Designing a minibinder against a Cupriavidus YbjN domain protein

The target was a YbjN domain-containing protein from Cupriavidus. Its site was a largely helical surface bordered by a loop, which a 79-residue minibinder met with its first and third helices. Every structure and binding outcome here was computed, and none was checked by experiment.

Target sequence: MNQYAEQFKDFLEKALADPELAAVAQPGQDFEADSFRCFALQTVYGTVLIDTSYGFVNSRFVSIVTFSWLRKLGEGDLQKAVVLTVYLNQHGAMTIDSDGSFQWAFGRDDAQDKELAWRVLGHLFMGIEAQLSRLTTSF

Starting binder: SREAMELAVNHFEFMAKFFERYFGDVAPEDIERLRNLAEKIRRMLKEGAPEEEVEKALRRARRIHEKVLRRVREYMRSQ

Computed backbone of the complex, before any changes:
């Protein structure tokens, strides 16, 4: 059941060994919350938590990988904001669009995996930037 | 701090390559400007340029980055 989530974590950790990717994101400490283990990234924006759950997309069972950016609100309160969701199917393929096709395979080729990690991180940072632009417009 | 400025440069370098690779036709001139500016800021940091001048260049990179983001988001919505 969690085999694809573990493969995704391994894929991302392996890709983050690349110097260009390591420059913008590094693995942090593992966390356990109320549910299963989560995985953390340290970024220029701070900590991003990666959490895995399960669900259905188009009547197919999938793993749901949620990236949440931690924001500090007031006196020590932490708010989690979901900034990226990745869907994994049973064939080792992924999408970032819940209505899209599972067109991006991982864990098969190192060059392809590096390209996919670039894509994942880029979309992550765009998601965080969307949250930041909401803050800057609220004068 | 110098460490924070280096992280910001890392970020802009990464984002410029990400935009060029996956959204290269959306805003090619601004993407190139972002890449070139990130390279310039890296050189400024290595050469010990005044912090004030580095911050000014980083604010300009931020504005270009935001402009490209708007164009990319509009493109994604139209697909």
């Amino acid at each position: 059941m969690n085999q694809y989530a573990e493969q995704f974590k391994d894929f991302l950790e392996k890709a983050l060994a690349d110097p260009e990717l390591a420059a913008v994101a590094q693995p942090g400490q593992d966390f356990e919350a109320d549910s299963f283990r989560c995985f953390a990234l340290q970024t220029v924006y701070g900590t991003v938590l990666i959490d895995t759950s399960y669900g259905f997309v188009n009547s197919r069972f999938v793993s749901i990988v949620t990236f949440s950016w931690l924001r500090k609100l007031g006196e020590g309160d932490l708010q989690k904001a979901v900034v990226l969701t990745v869907y994994l199917n049973q064939h080792g393929a992924m999408t970032i669009d819940s209505d899209g096709s599972f067109q991006w395979a991982f864990g098969r080729d190192d060059a392809q995996d590096k390209e996919l990690a670039w894509r994942v991180l880029g979309h992550l940072f765009m998601g965080i930037e969307a949250q930041l632009s909401r803050l800057t417009t609220s004068f | 701090s110098r460490e924070a400025m280096e992280l910001a440069v890392n970020h802009f370098e990464f984002m410029a390559k990400f935009f060029e690779r996956y959204f290269g036709d959306v805003a090619p001139e601004d993407i190139e400007r972002l890449r070139n500016l990130a390279e310039k800021i890296r050189r400024m940091l290595k050469e010990g340029a005044p912090e004030e001048e580095v911050e000014k260049a980083l604010r300009r990179a931020r504005r270009i980055h935001e402009k490209v983001l708007r164009r990319v988001r509009e493109y994604m919505r139209s697909q």

Each design made two replacements in the template, meaning the best binder so far, and was compared with it. Replaced residues belong to the binder, and the partners they touched belong to the target.

1. His11 to Tyr and Phe14 to Leu altered helix 1. His11 had touched target Val44, Tyr45 and Phe125, hydrogen bonding to Tyr45, while Phe14 lay among Leu21, Val24, Trp118, Leu121, Gly122 and Phe125. The design was predicted to bind far worse and was dropped. Tyr11 kept the hydrogen bond but lost Val44, and Leu14 lost Leu21, Leu121 and Gly122, suggesting that it underfilled this hydrophobic pocket.

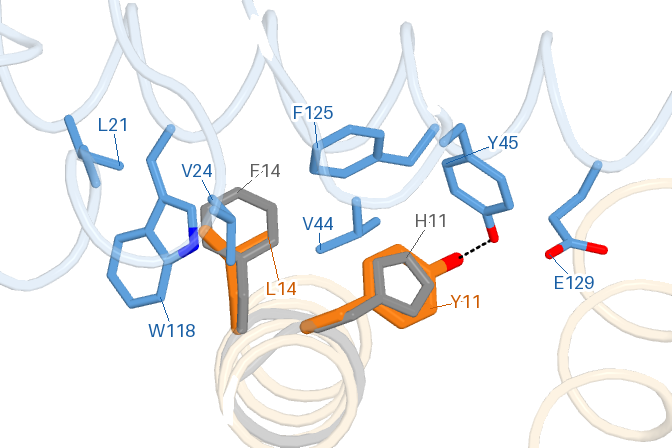
Phe14 to Leu and His11 to Tyr near target Val24, Tyr45 and Phe125, with old side chains gray, new ones orange and target residues blue. Dashes in these pictures mark polar contacts in a single prediction; the text counts only contacts that most of the models share.

2. Met15 to Lys and Phe18 to Glu came next, also on helix 1. Met15 had rested against target Phe125, and Phe18 against Trp118, Arg119, Gly122, His123 and Met126. The pair was predicted to impair binding severely. No reliable bound arrangement emerged, perhaps because both charges would have to shed water against a largely nonpolar surface.

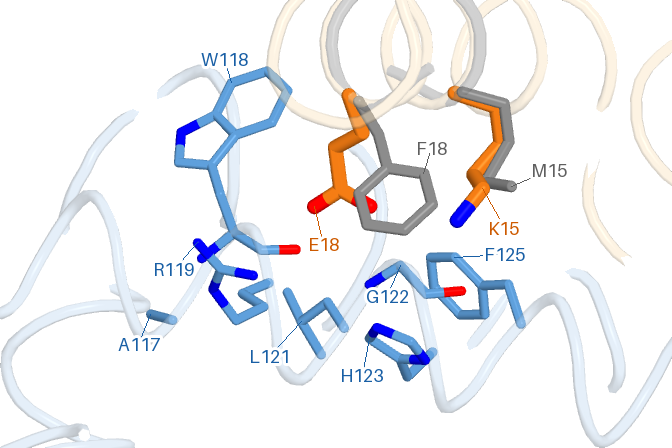
Phe18 to Glu and Met15 to Lys, overlaid on the template's pose near target Trp118, Gly122 and Phe125.

3. Phe18 to His changed the same ring, alongside Arg21 to Met. Arg21, further along helix 1, had touched target Trp118 and formed a salt bridge with Glu115. This design was predicted to bind worse. His18 reached only Gly122, Met21 only Trp118, and binder Arg73 lost its hydrogen bond to the Met126 backbone. The smaller, more polar ring probably covered the target helix less well.

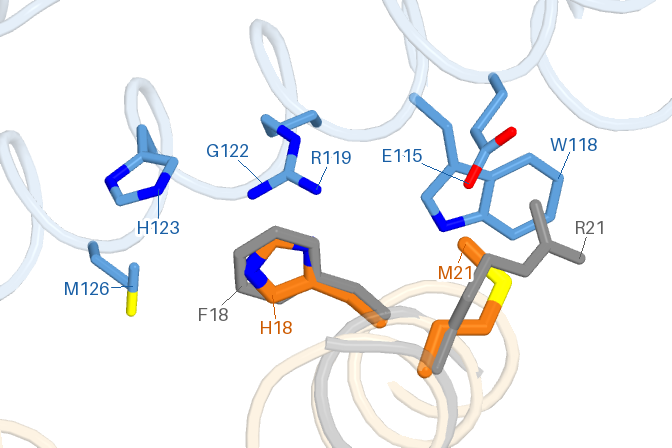
Phe18 to His and Arg21 to Met beside target Glu115, Trp118 and Gly122.

4. Asn10 to Asp was paired with Phe14 to Tyr in the hydrophobic pocket. Asn10, on helix 1, had touched target Ala23 and hydrogen bonded to its backbone. Binding was predicted to be much worse, and the binder could not be placed with confidence. Aspartate cannot normally donate a hydrogen bond, and tyrosine's hydroxyl may have been hard to bury, so either could have been responsible.

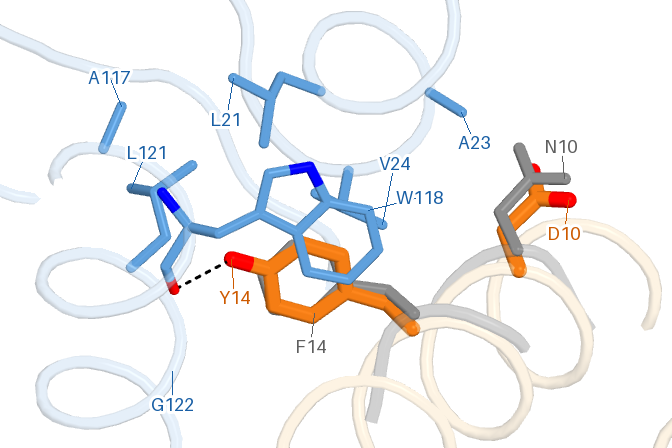
Phe14 to Tyr and Asn10 to Asp near target Leu21, Ala23 and Trp118.

5. Leu7 to Arg replaced a helix 1 contact with target Val44, and Phe18 to Gln removed the ring spanning Trp118 to Met126. Together they were predicted to impair binding greatly. Arg7 found no lasting partner. Gln18 hydrogen bonded to the Trp118 backbone and touched Gly122, but lost Arg119, His123 and Met126. The new bond apparently could not make up for the lost nonpolar contact.

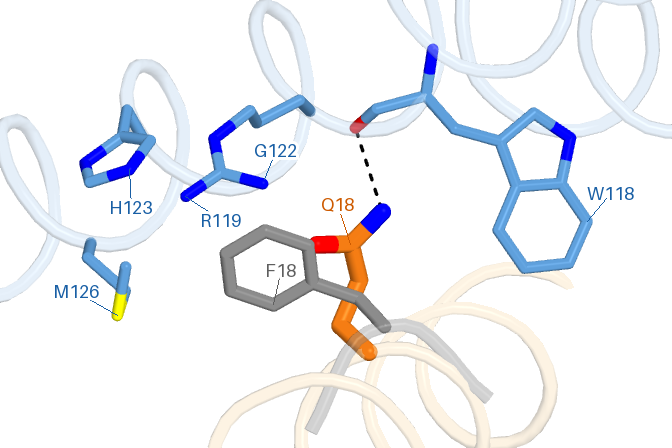
Phe18 to Gln beside target Trp118, Gly122 and Met126.

6. Lys17 to Asp and Arg21 to Gln changed two basic residues on helix 1. Both had touched target Trp118, forming salt bridges with Glu20 and Glu115, respectively. The design was predicted to bind far worse and yielded no trustworthy complex. Repulsion between Asp17 and Glu20 was a plausible cause, though it could not be separated from the loss of arginine.

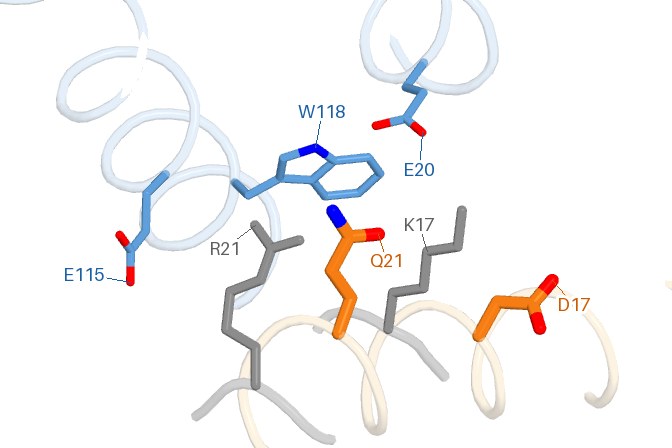
Arg21 to Gln and Lys17 to Asp near target Glu20, Glu115 and Trp118.

7. Phe14 to Leu was tried again in the pocket, now with Arg73 to Asn on helix 3. Arg73 had touched target Ala130 and hydrogen bonded to the Met126 backbone. The combination was predicted to impair binding sharply, leaving the binder's placement uncertain. Sharing Leu14 with design 1 pointed toward an underfilled pocket, although the shorter Asn73 may have contributed.

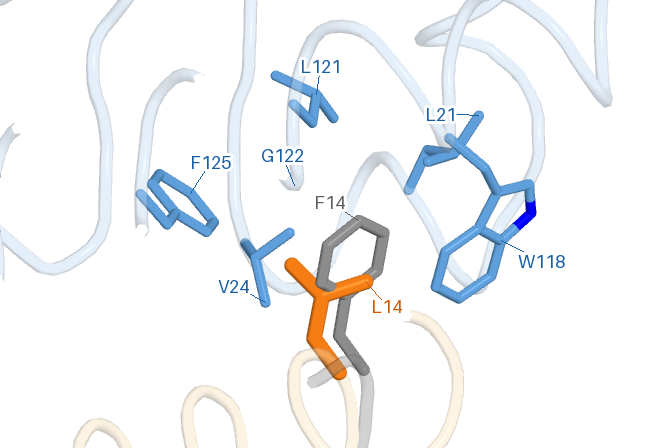
Phe14 to Leu among target Leu21, Val24, Trp118 and Phe125.

8. Met15 to Ile altered the contact with target Phe125, and Arg73 to Lys altered those with Met126 and Ala130. This design was predicted to bind much worse. Ile15 only grazed Gly122 and Phe125, and Lys73 grazed Ala130 without the hydrogen bond, though binder Phe19 picked up Met126. Branched isoleucine may have lacked methionine's reach, and lysine offered charge but little contact.

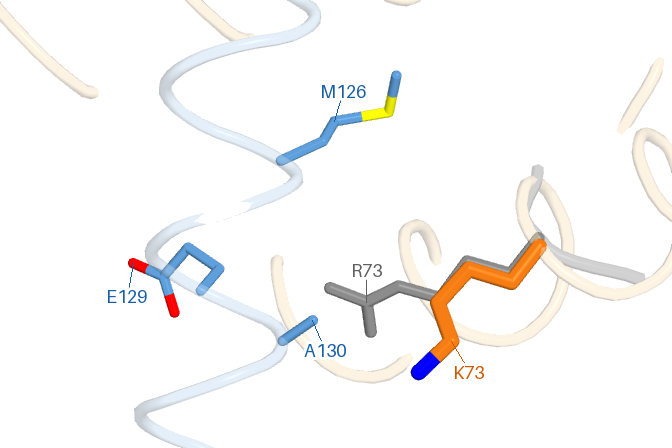
Arg73 to Lys near target Met126, Glu129 and Ala130.

9. Tyr22 to Phe, late in helix 1, came with Arg59 to Glu on helix 3. Tyr22 had touched target Trp118 and Arg119 and hydrogen bonded to Glu115 and its backbone, whereas Arg59 had no stable partner. The pair was predicted to improve binding, and this design became the template. Phe22 lay against Glu115, Trp118 and Arg119, Glu59 made no steady contact, and binder Arg62 lost its salt bridge to Glu129. The ring seemed to matter more than its hydroxyl, but the contacts did not explain the gain.

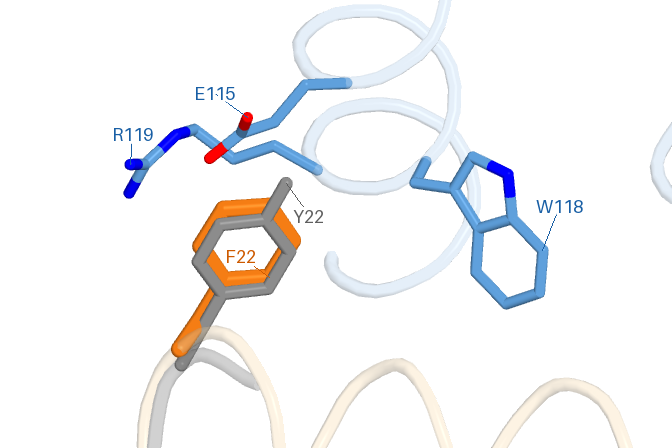
Tyr22 to Phe beside target Glu115, Trp118 and Arg119.

10. His11 to Ile and Phe14 to His revisited the residues facing target Tyr45 and the hydrophobic pocket. Binding was predicted to be far worse, with no dependable docked structure. Isoleucine could not supply the hydrogen bond to Tyr45, and histidine was probably too small and polar for the pocket.

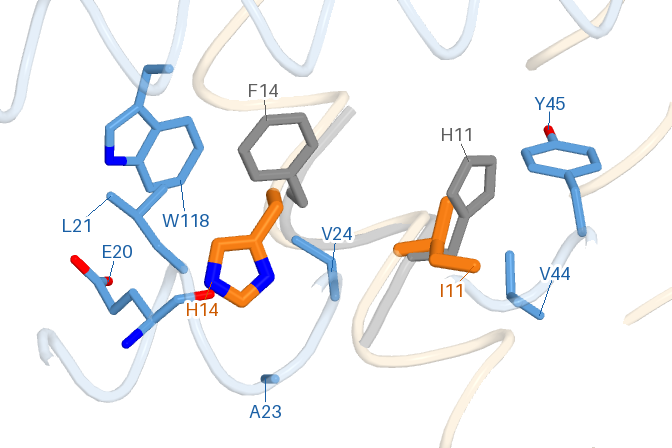
Phe14 to His and His11 to Ile, overlaid on the template's pose near target Val24, Tyr45 and Trp118.

11. Phe22 to Trp enlarged the ring touching target Glu115, Trp118 and Arg119, while His65 to Trp enlarged a helix 3 residue touching Glu129. The design was predicted to bind worse. Both tryptophans kept the same partners, and binder Arg21 formed a salt bridge with Glu115, but binder Phe18 lost Trp118. The extra bulk may have disturbed neighboring packing.

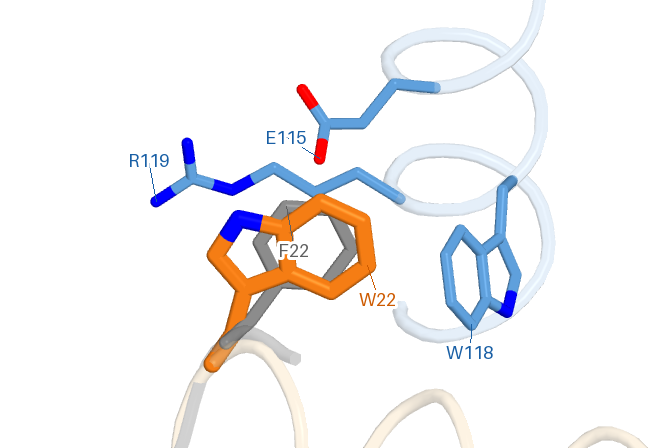
Phe22 to Trp beside target Glu115, Trp118 and Arg119.

12. Met15 to Gln changed the residue against target Phe125, and Arg21 to Lys changed one that only brushed Trp118 in this template. These replacements were predicted to impair binding. Lys21 settled against Trp118, but Gln15 hardly reached Phe125, and binder His11, Phe18 and Val72 lost Phe125, Arg119 and Met126, respectively. A polar amide was probably a poorer partner than methionine for the target's ring.

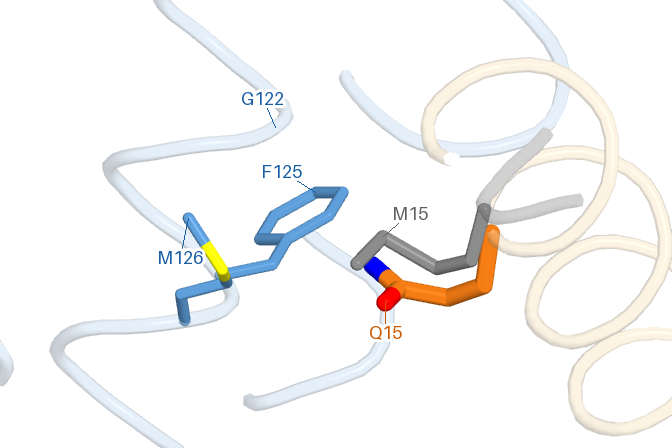
Met15 to Gln near target Gly122, Phe125 and Met126.

13. Phe18 to Leu and Phe19 to Val replaced adjacent helix 1 rings, the first in broad contact with the target and the second just skimming Met126. The design was predicted to bind far worse. Leu18 retained only Trp118 and Gly122, Val19 had no lasting contact, and binder Phe14 lost Gly122. Hydrophobicity alone seemed insufficient at position 18, although shrinking Phe19 might also have loosened the binder's own packing.

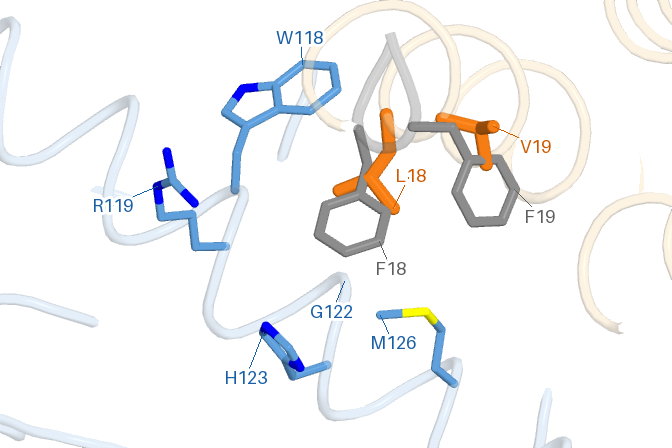
Phe18 to Leu and Phe19 to Val near target Trp118, Gly122 and Met126.

14. Arg21 to Met returned, this time with Met76 to Glu on helix 3. Arg21 had been brushing target Trp118, and Met76 had rested against His123. The design was predicted to bind better and became the template. Met21 lay against Glu115 and Trp118, Glu76 hydrogen bonded to His123, and binder Leu7 regained Val44. Either replacement could have helped, and Met21's return suggested that His18 had been the liability in design 3.

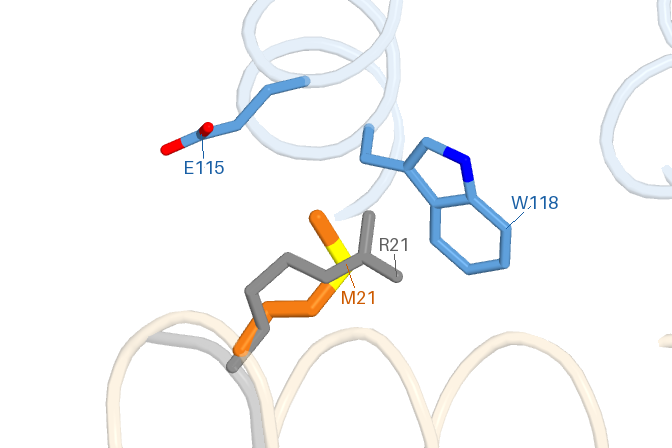
Arg21 to Met beside target Glu115 and Trp118.

15. Phe22 to Tyr restored the hydroxyl on the ring facing target Glu115, Trp118 and Arg119. It came with Gly48 to Asn, in a binder loop with no steady target contact. The pair was predicted to impair binding. Tyr22 hydrogen bonded to the Glu115 backbone but lost Trp118, Asn48 gained no partner, and binder Leu7 lost Val44. As in design 9, phenylalanine seemed the better fit, though losing the loop's flexible glycine might also have mattered.

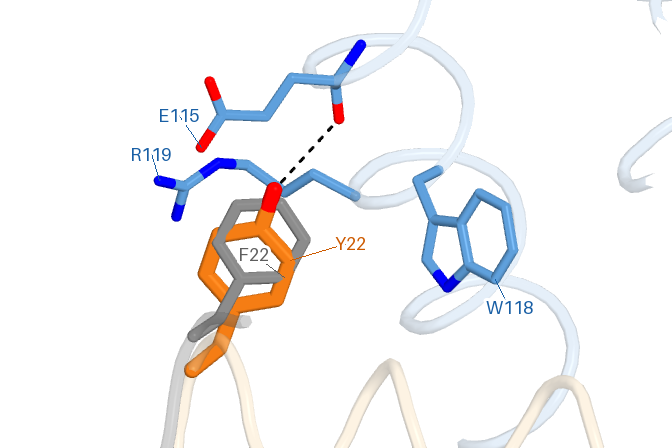
Phe22 to Tyr beside target Glu115, Trp118 and Arg119.

16. Lys17 to Asn removed the salt bridge to target Glu20, and Arg73 to Phe removed the hydrogen bond to the Met126 backbone. Predicted binding was essentially unchanged, so the template stayed. Asn17 still touched Trp118, and Phe73 lay against Met126 and Ala130. Neither polar interaction appeared indispensable, perhaps because the ring supplied packing that asparagine and lysine at position 73 could not.

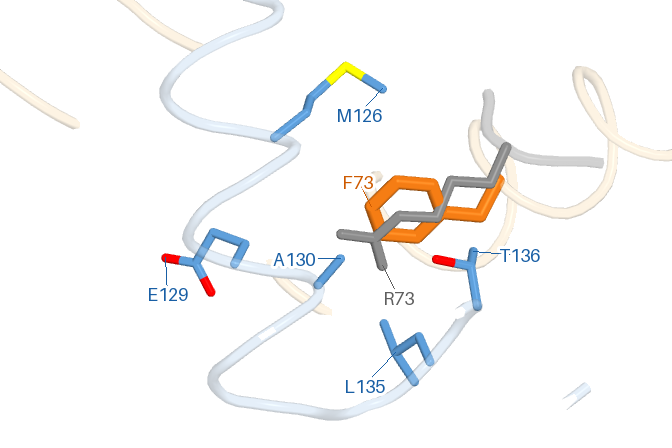
Arg73 to Phe near target Met126, Glu129 and Ala130.

Design 14 was the best overall, with a confidently modelled interface, and was predicted to bind better than the start. It carried Arg21 to Met, Tyr22 to Phe, Arg59 to Glu and Met76 to Glu.

Final binder: SREAMELAVNHFEFMAKFFEMFFGDVAPEDIERLRNLAEKIRRMLKEGAPEEEVEKALERARRIHEKVLRRVREYERSQ

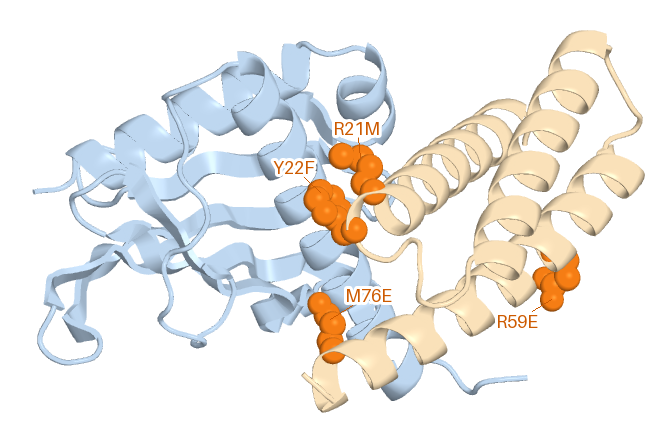
The final complex, with the target pale blue, the binder pale orange and side chains that differ from the start as orange spheres.

Because replacements came in pairs, each preference remained an inference. The predictions favored a hydrophobic face on binder helix 1, with Phe14 filling the pocket between target Val24, Trp118 and Phe125, and Phe18 covering the target helix from Trp118 to Met126. Around these, they favored flexible, nonpolar Met15 against target Phe125, with Met21 and Phe22 against Trp118.

At the edges, the favored binder kept Leu7 against target Val44 and hydrogen bonds from Asn10 to Ala23, His11 to Tyr45 and Glu76 to His123. Binder Leu69 and Val72 covered target Met126, and position 73 accepted a large side chain, arginine or phenylalanine. The predictions argued against smaller or more polar residues at binder positions 14 and 18, polar or beta-branched ones at 15, an acid at 17 facing target Glu20, and added bulk at 22 and 65 together.